# Fitting an antibody Fv to a bacterial monooxygenase

The starting design is an antibody Fv whose loops gather around a short helical stretch of a bacterial antibiotic biosynthesis monooxygenase. Every structure and outcome here comes from computational prediction, not measurement.

Target: MRHDAPLTEREDTARPAPGGPHAFTVEFRLKPGCAEAFMDLLTPVLDAMRHEPTFINAVLHRDPEDANRFMLYETWADLQDVIEVQIGRPYRQAFWDRLPDLLAEPRRIGTWQPMRSDFAFFSAW

Starting design: VH: QVQLVQSGAEVKKPGASVKVSCKASGYNIALHPVNWMRQAPGQGLEWMGWIFLFLNLTTYADKFQGRVTFTLDTSISTAYMELSRLRSDDTAVYYCARLPLVEDPNDYWGQGTLVTVSS VL: DVVMTQSPLSLPVTLGQPASISCRSSQSVKNVYGNDKLHWYLQKPGQSPQLLIYLASNRYSGVPDRFSGSGSGTDFTLKISRVEAEDVGVYYCMQGLHEPYTFGQGTKLEIK

Predicted structure:
Amino acid sequence: MRHDAPLTEREDTARPAPGGPHAFTVEFRLKPGCAEAFMDLLTPVLDAMRHEPTFINAVLHRDPEDANRFMLYETWADLQDVIEVQIGRPYRQAFWDRLPDLLAEPRRIGTWQPMRSDFAFFSAW
Amino acid sequence: QVQLVQSGAEVKKPGASVKVSCKASGYNIALHPVNWMRQAPGQGLEWMGWIFLFLNLTTYADKFQGRVTFTLDTSISTAYMELSRLRSDDTAVYYCARLPLVEDPNDYWGQGTLVTVSS
Amino acid sequence: DVVMTQSPLSLPVTLGQPASISCRSSQSVKNVYGNDKLHWYLQKPGQSPQLLIYLASNRYSGVPDRFSGSGSGTDFTLKISRVEAEDVGVYYCMQGLHEPYTFGQGTKLEIK
Repeated sequence: MRHDAPLTEREDTARPAPGGPHAFTVEFRLKPGCAEAFMDLLTPVLDAMRHEPTFINAVLHRDPEDANRFMLYETWADLQDVIEVQIGRPYRQAFWDRLPDLLAEPRRIGTWQPMRSDFAFFSAW
Repeated sequence: QVQLVQSGAEVKKPGASVKVSCKASGYNIALHPVNWMRQAPGQGLEWMGWIFLFLNLTTYADKFQGRVTFTLDTSISTAYMELSRLRSDDTAVYYCARLPLVEDPNDYWGQGTLVTVSS
Repeated sequence: DVVMTQSPLSLPVTLGQPASISCRSSQSVKNVYGNDKLHWYLQKPGQSPQLLIYLASNRYSGVPDRFSGSGSGTDFTLKISRVEAEDVGVYYCMQGLHEPYTFGQGTKLEIK
């Protein structure tokens, strides 16, 4: 039984398949009083990353019962691009550097292969 | 200055397990993939897989699936490779490495750990 | 698996002369952004592999300029303009695009 097999393990293709779409769920539990600093650091990352050619979507959630808990859902066109390029982007580095001091516990990360995507715009309009 | 320092040589009997450590200094081991390779005596290099804790991802080459486990202890900046049910053709030098990525072209290799499997 | 085929496998060279090593992959190693995920390593006797060229043509920090890499897609070449005694060892090409990542068989460079 394979767990989270690499997307490129199909040996029956005539040419290499590009990396497929990949989604992440990232849960953040912050120390008390750290939510404003967290948002100040994360917002520039979100503002920049939405312009990346491989960016598909992102939704930032807050826990309605815990002001210190957030969840970021994000989808990228290519897992290898995330590993090779996105994590190393200069505009992410301040967030990476400061995040451990803001967290009450390590991030919890789920990794997913999208099977179906149904979105509507939230803006009125 | 970046270093990857591996545990010392091991001699094992067939059927046993071995656990090789790889301690990183000079960078945060959790933020970059840790690759494992091996090289049998007089032979070329063979990639075994990688662990990338930052994205909670672990990949094993099919040849080793079910026999190898990668783990990482961030509190001591150390990666581990455990290979079970050893056989004589597992005799090799095992390497941990940080390999080049497009936006991170750094390359660092451990010194290698000789594992000898003999009866 | 992507097969990396090096030629020649044995390369005796006179000091000061050029050397050339070919590497061919069974599939393209170019990513969707046009980067060739092809690297060249030298393993000197008794040592770990050391990177010479990354992404087909970029010389790694500290590598002498007598080393150069070229090629794209499936066909790659490492050149040494003037071989020195310290260049002795086994040269490997490696592709880092398709899992499992794979190495060529190695080219043993020796001084004649």

Numbering is sequential along each chain. Binder residues carry a VH or VL label, and all others belong to the target.

In CDR-H2, VH Trp50 and VH Phe52 rest on Ile83, while VH Phe54 and VH Leu55 cover Ile87 and reach Trp96 and Phe24, respectively. VH Asn56 hydrogen-bonds to the Ile109 backbone. CDR-H3 lies along Glu84 and Val85, and VL makes polar contacts with Gln80, Asp81 and Glu84.

## The hydrophobic patch and its border

Q: In round 1, what comes of VH L57F, VL K37Y and VL E99W?

A: The variant ranks about level with the start, which remains the working design. VH Phe57 keeps the leucine's partners, and VL Trp99 adds contact with Leu79, Gln80 and Ile83. However, VL Tyr37 gives up a salt bridge to Glu84, and the shifted pose loses CDR-H3 hydrogen bonds to that residue. Gains and losses may cancel.

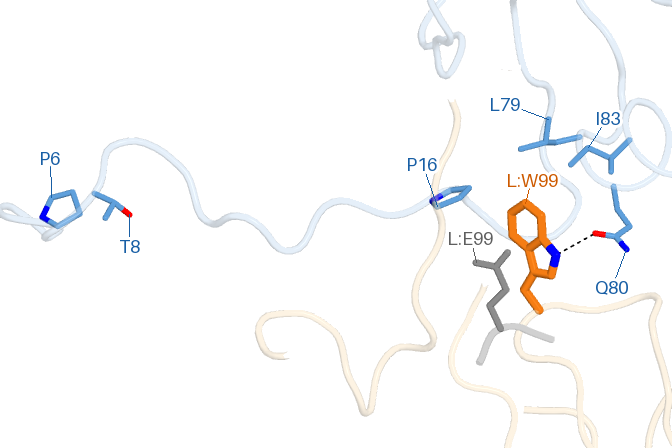
VL E99W, with the old side chain gray, the new one orange, and target residues including Leu79, Gln80 and Ile83 blue. Dashes in these pictures mark polar contacts in a single prediction; only those that persist from model to model count as bonds in the text.

Q: How does round 2 fare with VH F52R, VH F54L and VH L57V?

A: It ranks far lower and is dropped. Its pose is too uncertain to read contacts from. The original side chains cover Leu79, Ile83, Ile87 and Trp96, so adding charge and removing bulk plausibly spoils a hydrophobic fit.

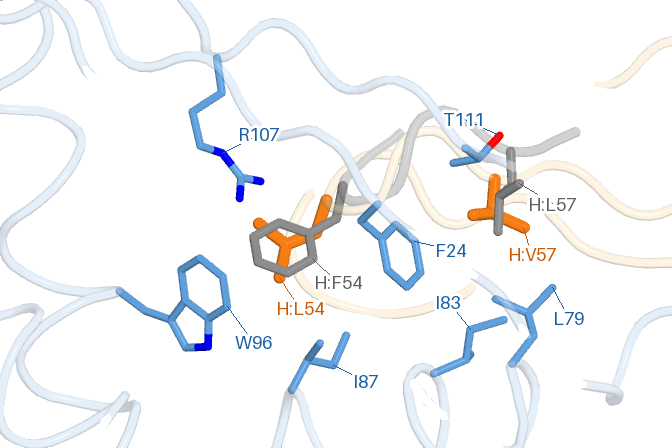
VH F54L and VH L57V, with target Leu79, Ile83, Ile87 and Trp96.

## The acidic side of the helix

Q: Round 3 makes a single swap, VL L97R. What happens?

A: It outperforms the start in silico by a wide margin and becomes the working design. The leucine has no stable partner, whereas VL Arg97 forms a salt bridge with Asp78. The pose shifts, and the backbones of VL Gly96 and VL Arg97 hydrogen-bond to Gln80. Pairing a long, positive side chain with this carboxylate probably outweighs some lost CDR-H3 contact.

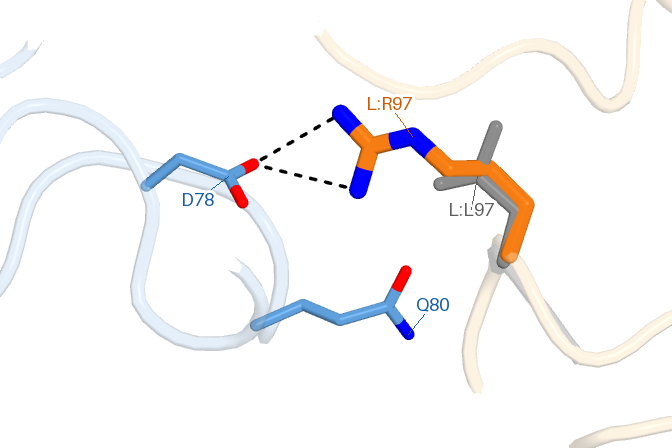
VL L97R with target Asp78 and Gln80, the old binder overlaid on the new pose.

Q: What do VH E103M and VL Y33D do in round 4?

A: The pair ranks higher, and both are carried forward. In a shifted pose, VH Met103 keeps Val85, adds Gly88 and restores a backbone hydrogen bond with Glu84. VL Asp33 still touches Val85 but loses the tyrosine's hydrogen bonds to Asp81 and Gln86. Closer seating of CDR-H3 may explain the gain, though neither swap is tested alone.

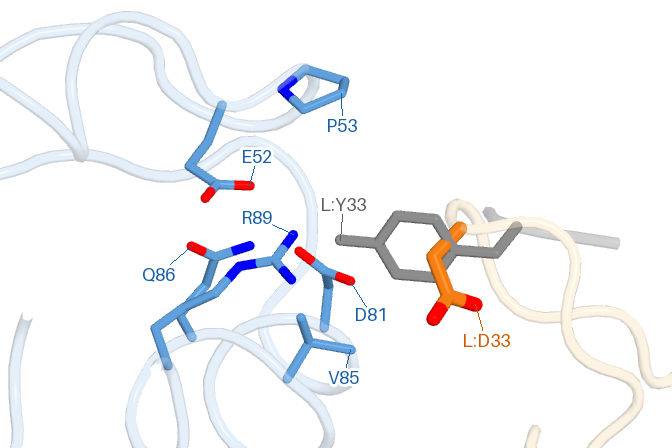
VL Y33D, with target Asp81, Val85 and Gln86.

Q: Round 5 combines two reversions, VH M103E and VL R97L, with VL H98Y. Where does it rank?

A: Far lower, so the working design stands. VH Glu103 keeps the methionine's contacts and adds a salt bridge to Arg89, while VL Tyr98 meets Pro18. VL Leu97 cannot pair with Asp78, which, given round 3, is the likeliest cause.

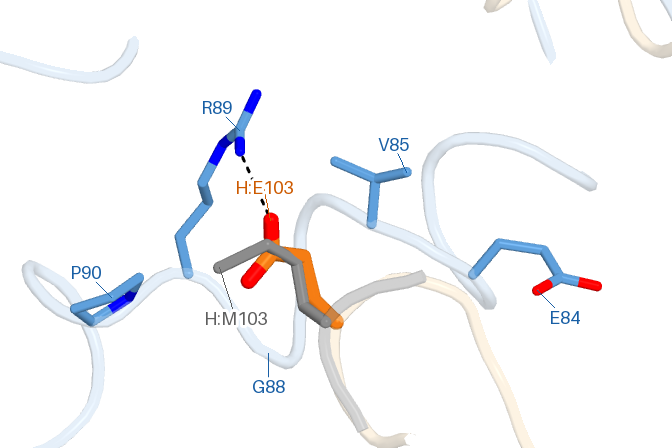
VH M103E, with target Glu84, Val85, Gly88 and Arg89.

## The CDR3 loops

Q: What is the effect of VL P100W in round 6?

A: The ranking is essentially unchanged, and the proline stays. VL Trp100 reaches Pro18, Leu79, Gln80 and Ile83, where the proline has no lasting contact. Meanwhile VL Tyr101 loses its hydrogen bond to Gln80, so the added bulk may merely trade one interaction for another.

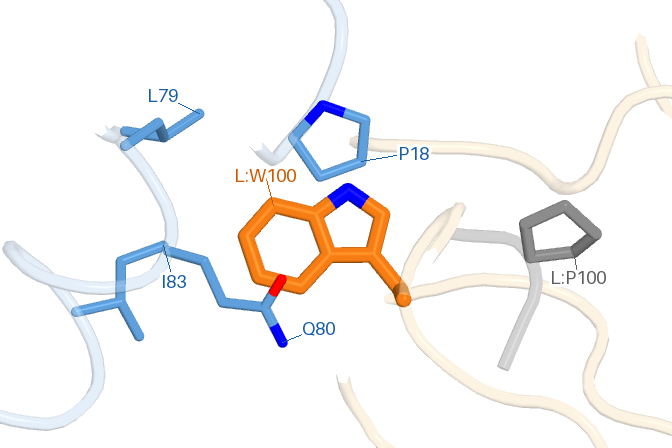
VL P100W with target Pro18, Leu79, Gln80 and Ile83, the old binder overlaid on the new pose.

Q: And VH M103Y in round 7?

A: It ties with the working design and is not kept. VH Tyr103 preserves the backbone bond to Glu84 and extends to Ile87, but VH Leu57 and VH Leu101 leave Ile83. The position appears to accept a ring without benefiting from it.

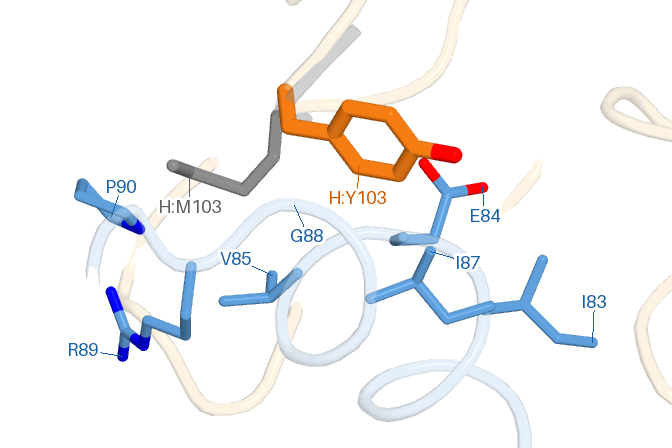
VH M103Y, with target Glu84, Val85, Ile87 and Gly88.

## The edges of the site

Q: Round 8 introduces two acids, VH N56D and VL N31D. What follows?

A: The variant ranks about the same and is set aside. VH Asp56 loses the hydrogen bond to the Ile109 backbone, and VL Asp31 loses the one to Asp81. Neither bond seems essential in the model.

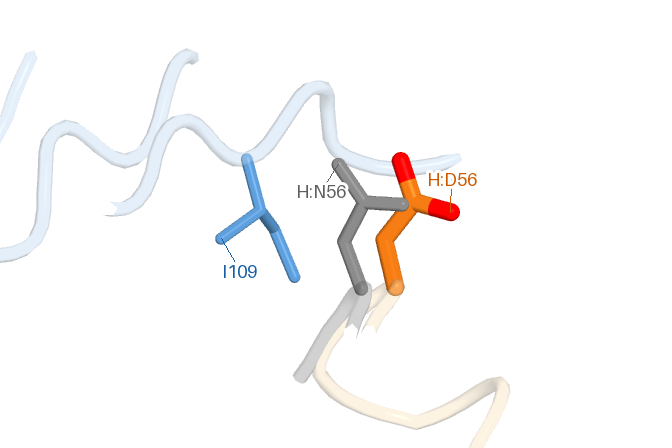
VH N56D, with target Ile109.

Q: How do VH T59D, VH L101H and VL N31R perform in round 9?

A: They come out roughly even with the working design, and none is adopted. VH Asp59 forms a salt bridge with Arg15, and VL Arg31 exchanges the Asp81 hydrogen bond for a salt bridge with Glu84. Yet VH His101 loses Ile83 and VH Leu55 loses Ile87, so poorer packing may offset the new charge pairs.

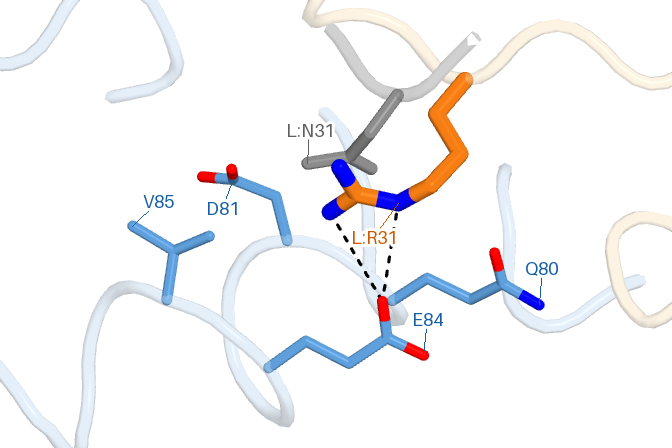
VL N31R, with target Asp81 and Glu84.

Q: What about VH P33A with VL D33T in round 10?

A: This pair underperforms heavily in silico and is discarded. VH Ala33 loses the proline's faint contact with Ile83, and VL Thr33 leaves Val85 to graze Thr54 and Asp81. The pose shifts, gaining hydrogen bonds to Gln80 while VH Asn56 parts from Ile109. These small side chains may help position the loops, but the contacts do not clearly explain so large a drop.

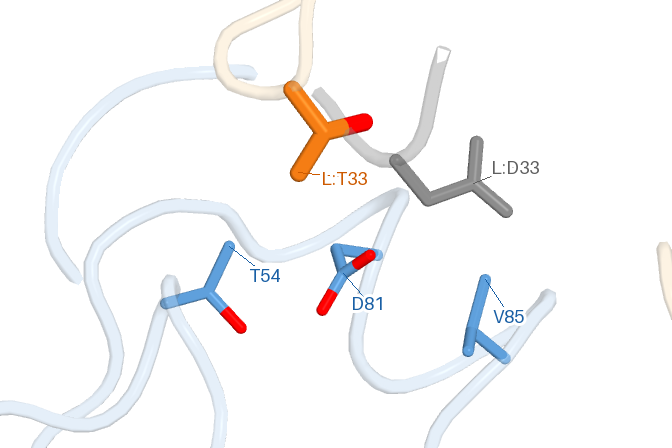
VL D33T, with target Thr54, Asp81 and Val85.

Q: Round 11 brings VH L57I, VL V32Y and VL E99L. How does it compare?

A: It ranks higher, and all three enter the working design. VH Ile57 keeps Leu79 and Ile83 but loses Thr111, VL Tyr32 keeps Thr54 and Asp78 but loses Asp81, and VL Leu99 only brushes Pro18 and Gln80. The contacts offer no clear reason for the gain, though removing a glutamate near an acidic surface could help.

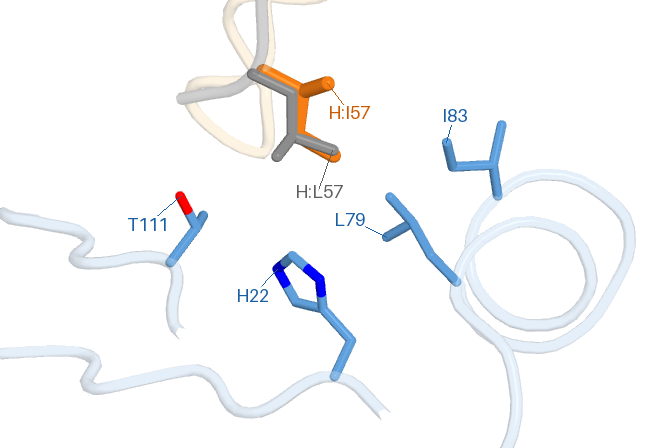
VH L57I, with target Leu79, Ile83 and Thr111.

## Around target Ile83 and Glu84

Q: In round 12, what results from VH F52Y, VH I57L and VH V102I?

A: The ranking holds about steady, and the working design is retained. VH Tyr52 keeps Ile83 but not Ile87, VH Leu57 trades Ile83 for Thr111, and VH Ile102 reproduces the valine's contacts. These conservative swaps seem tolerated together.

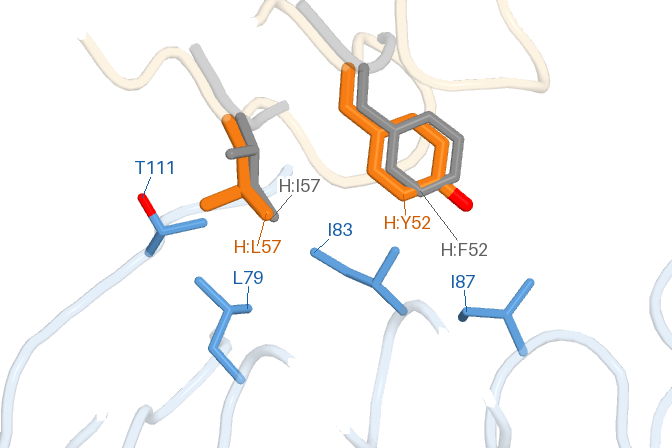
VH I57L and VH F52Y, with target Leu79, Ile83, Ile87 and Thr111.

Q: Where do VH F52A, VL D33E and VL L99D leave round 13?

A: It ranks far lower, and nothing is kept. VH Ala52 no longer reaches Ile83 or Ile87, and VL Asp99 finds no stable partner. VL Glu33 pairs with Arg89 but sits close to the like charges of Glu52 and Asp81. Lost packing and repulsion could both contribute.

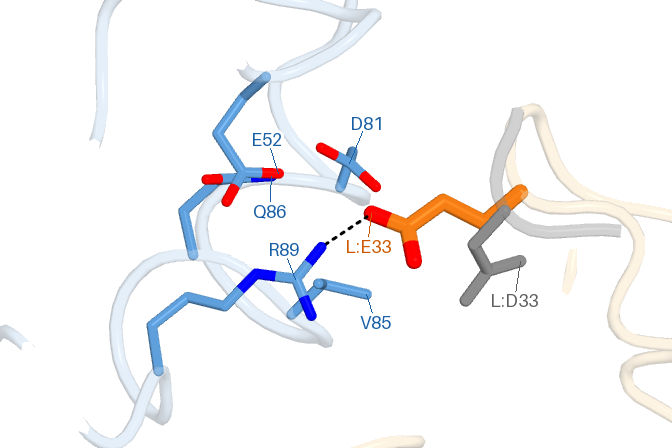
VL D33E, with target Glu52, Asp81, Val85 and Arg89.

Q: Round 14 tries VH F52H, VH V102I and VL L99K. What is the outcome?

A: It underperforms in silico and is dropped. VH His52 touches Ile83 but loses Ile87, VH Ile102 again matches the valine, and VL Lys99 gains a hydrogen bond to Gln80. Tyrosine at VH 52 also loses Ile87 with no evident cost, so histidine's smaller, polar ring is a better suspect than that contact alone. The lysine cannot be ruled out.

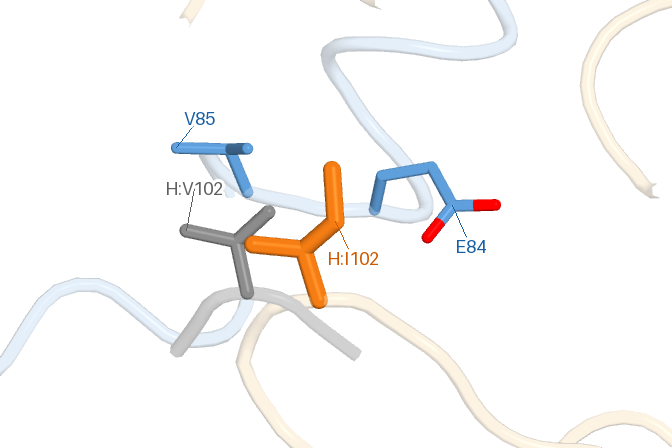
VH V102I, with target Glu84 and Val85.

Q: How does round 15 go with VH L101E, VH N106K and VL N35L?

A: It ranks lower, leaving the working design unchanged. VH Glu101 loses Ile83 and places an acid against Glu84, probably a poor match. The other two positions make no lasting target contact before or after, although indirect effects are possible.

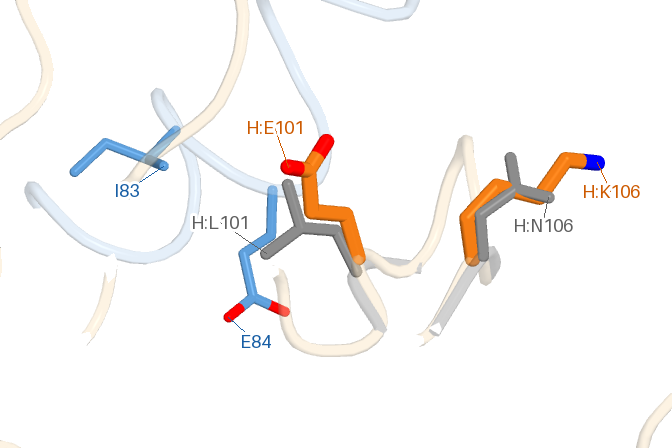
VH L101E and VH N106K, with target Ile83 and Glu84.

## The whole interface

The best design is that of round 11, which ranks far higher than the start. It carries VH L57I, VH E103M, VL V32Y, VL Y33D, VL L97R and VL E99L, and its interface is predicted with confidence.

Final design: VH: QVQLVQSGAEVKKPGASVKVSCKASGYNIALHPVNWMRQAPGQGLEWMGWIFLFLNITTYADKFQGRVTFTLDTSISTAYMELSRLRSDDTAVYYCARLPLVMDPNDYWGQGTLVTVSS VL: DVVMTQSPLSLPVTLGQPASISCRSSQSVKNYDGNDKLHWYLQKPGQSPQLLIYLASNRYSGVPDRFSGSGSGTDFTLKISRVEAEDVGVYYCMQGRHLPYTFGQGTKLEIK

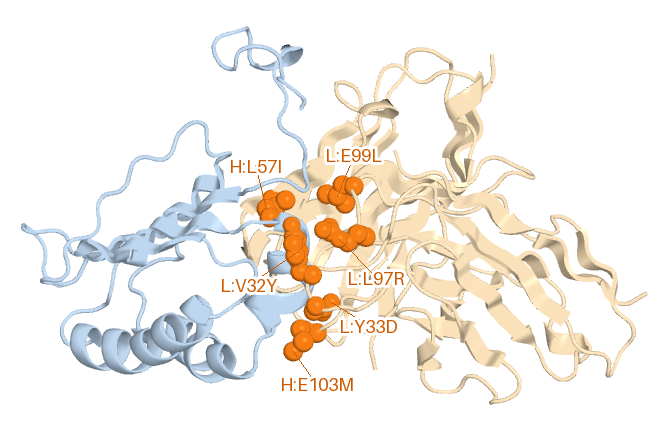
The final complex, with the target pale blue, the binder pale orange and side chains that differ from the start as orange spheres.

The predictions most clearly favor arginine at VL 97, facing Asp78, the only gain traced to a single swap. They also favor a hydrophobic cover over Leu79, Ile83 and Ile87, supplied by aromatic rings at VH 50, 52 and 54 and aliphatic side chains at VH 55, 57 and 101. Along Glu84 and Val85, VH 102 and 103 provide backbone hydrogen bonds and packing, with methionine or tyrosine serving about equally at VH 103. VL Gly96 and VL Tyr101 hydrogen-bond to Gln80.

The cautions come from combined swaps and are less certain. The predictions disfavor losing VL Arg97, putting alanine, histidine or arginine at VH 52, placing an acid at VH 101, and replacing VL Asp33 with threonine or glutamate. Extra rings or salt bridges bring no predicted advantage in the rounds where they displace existing contacts, except for the pairing with Asp78.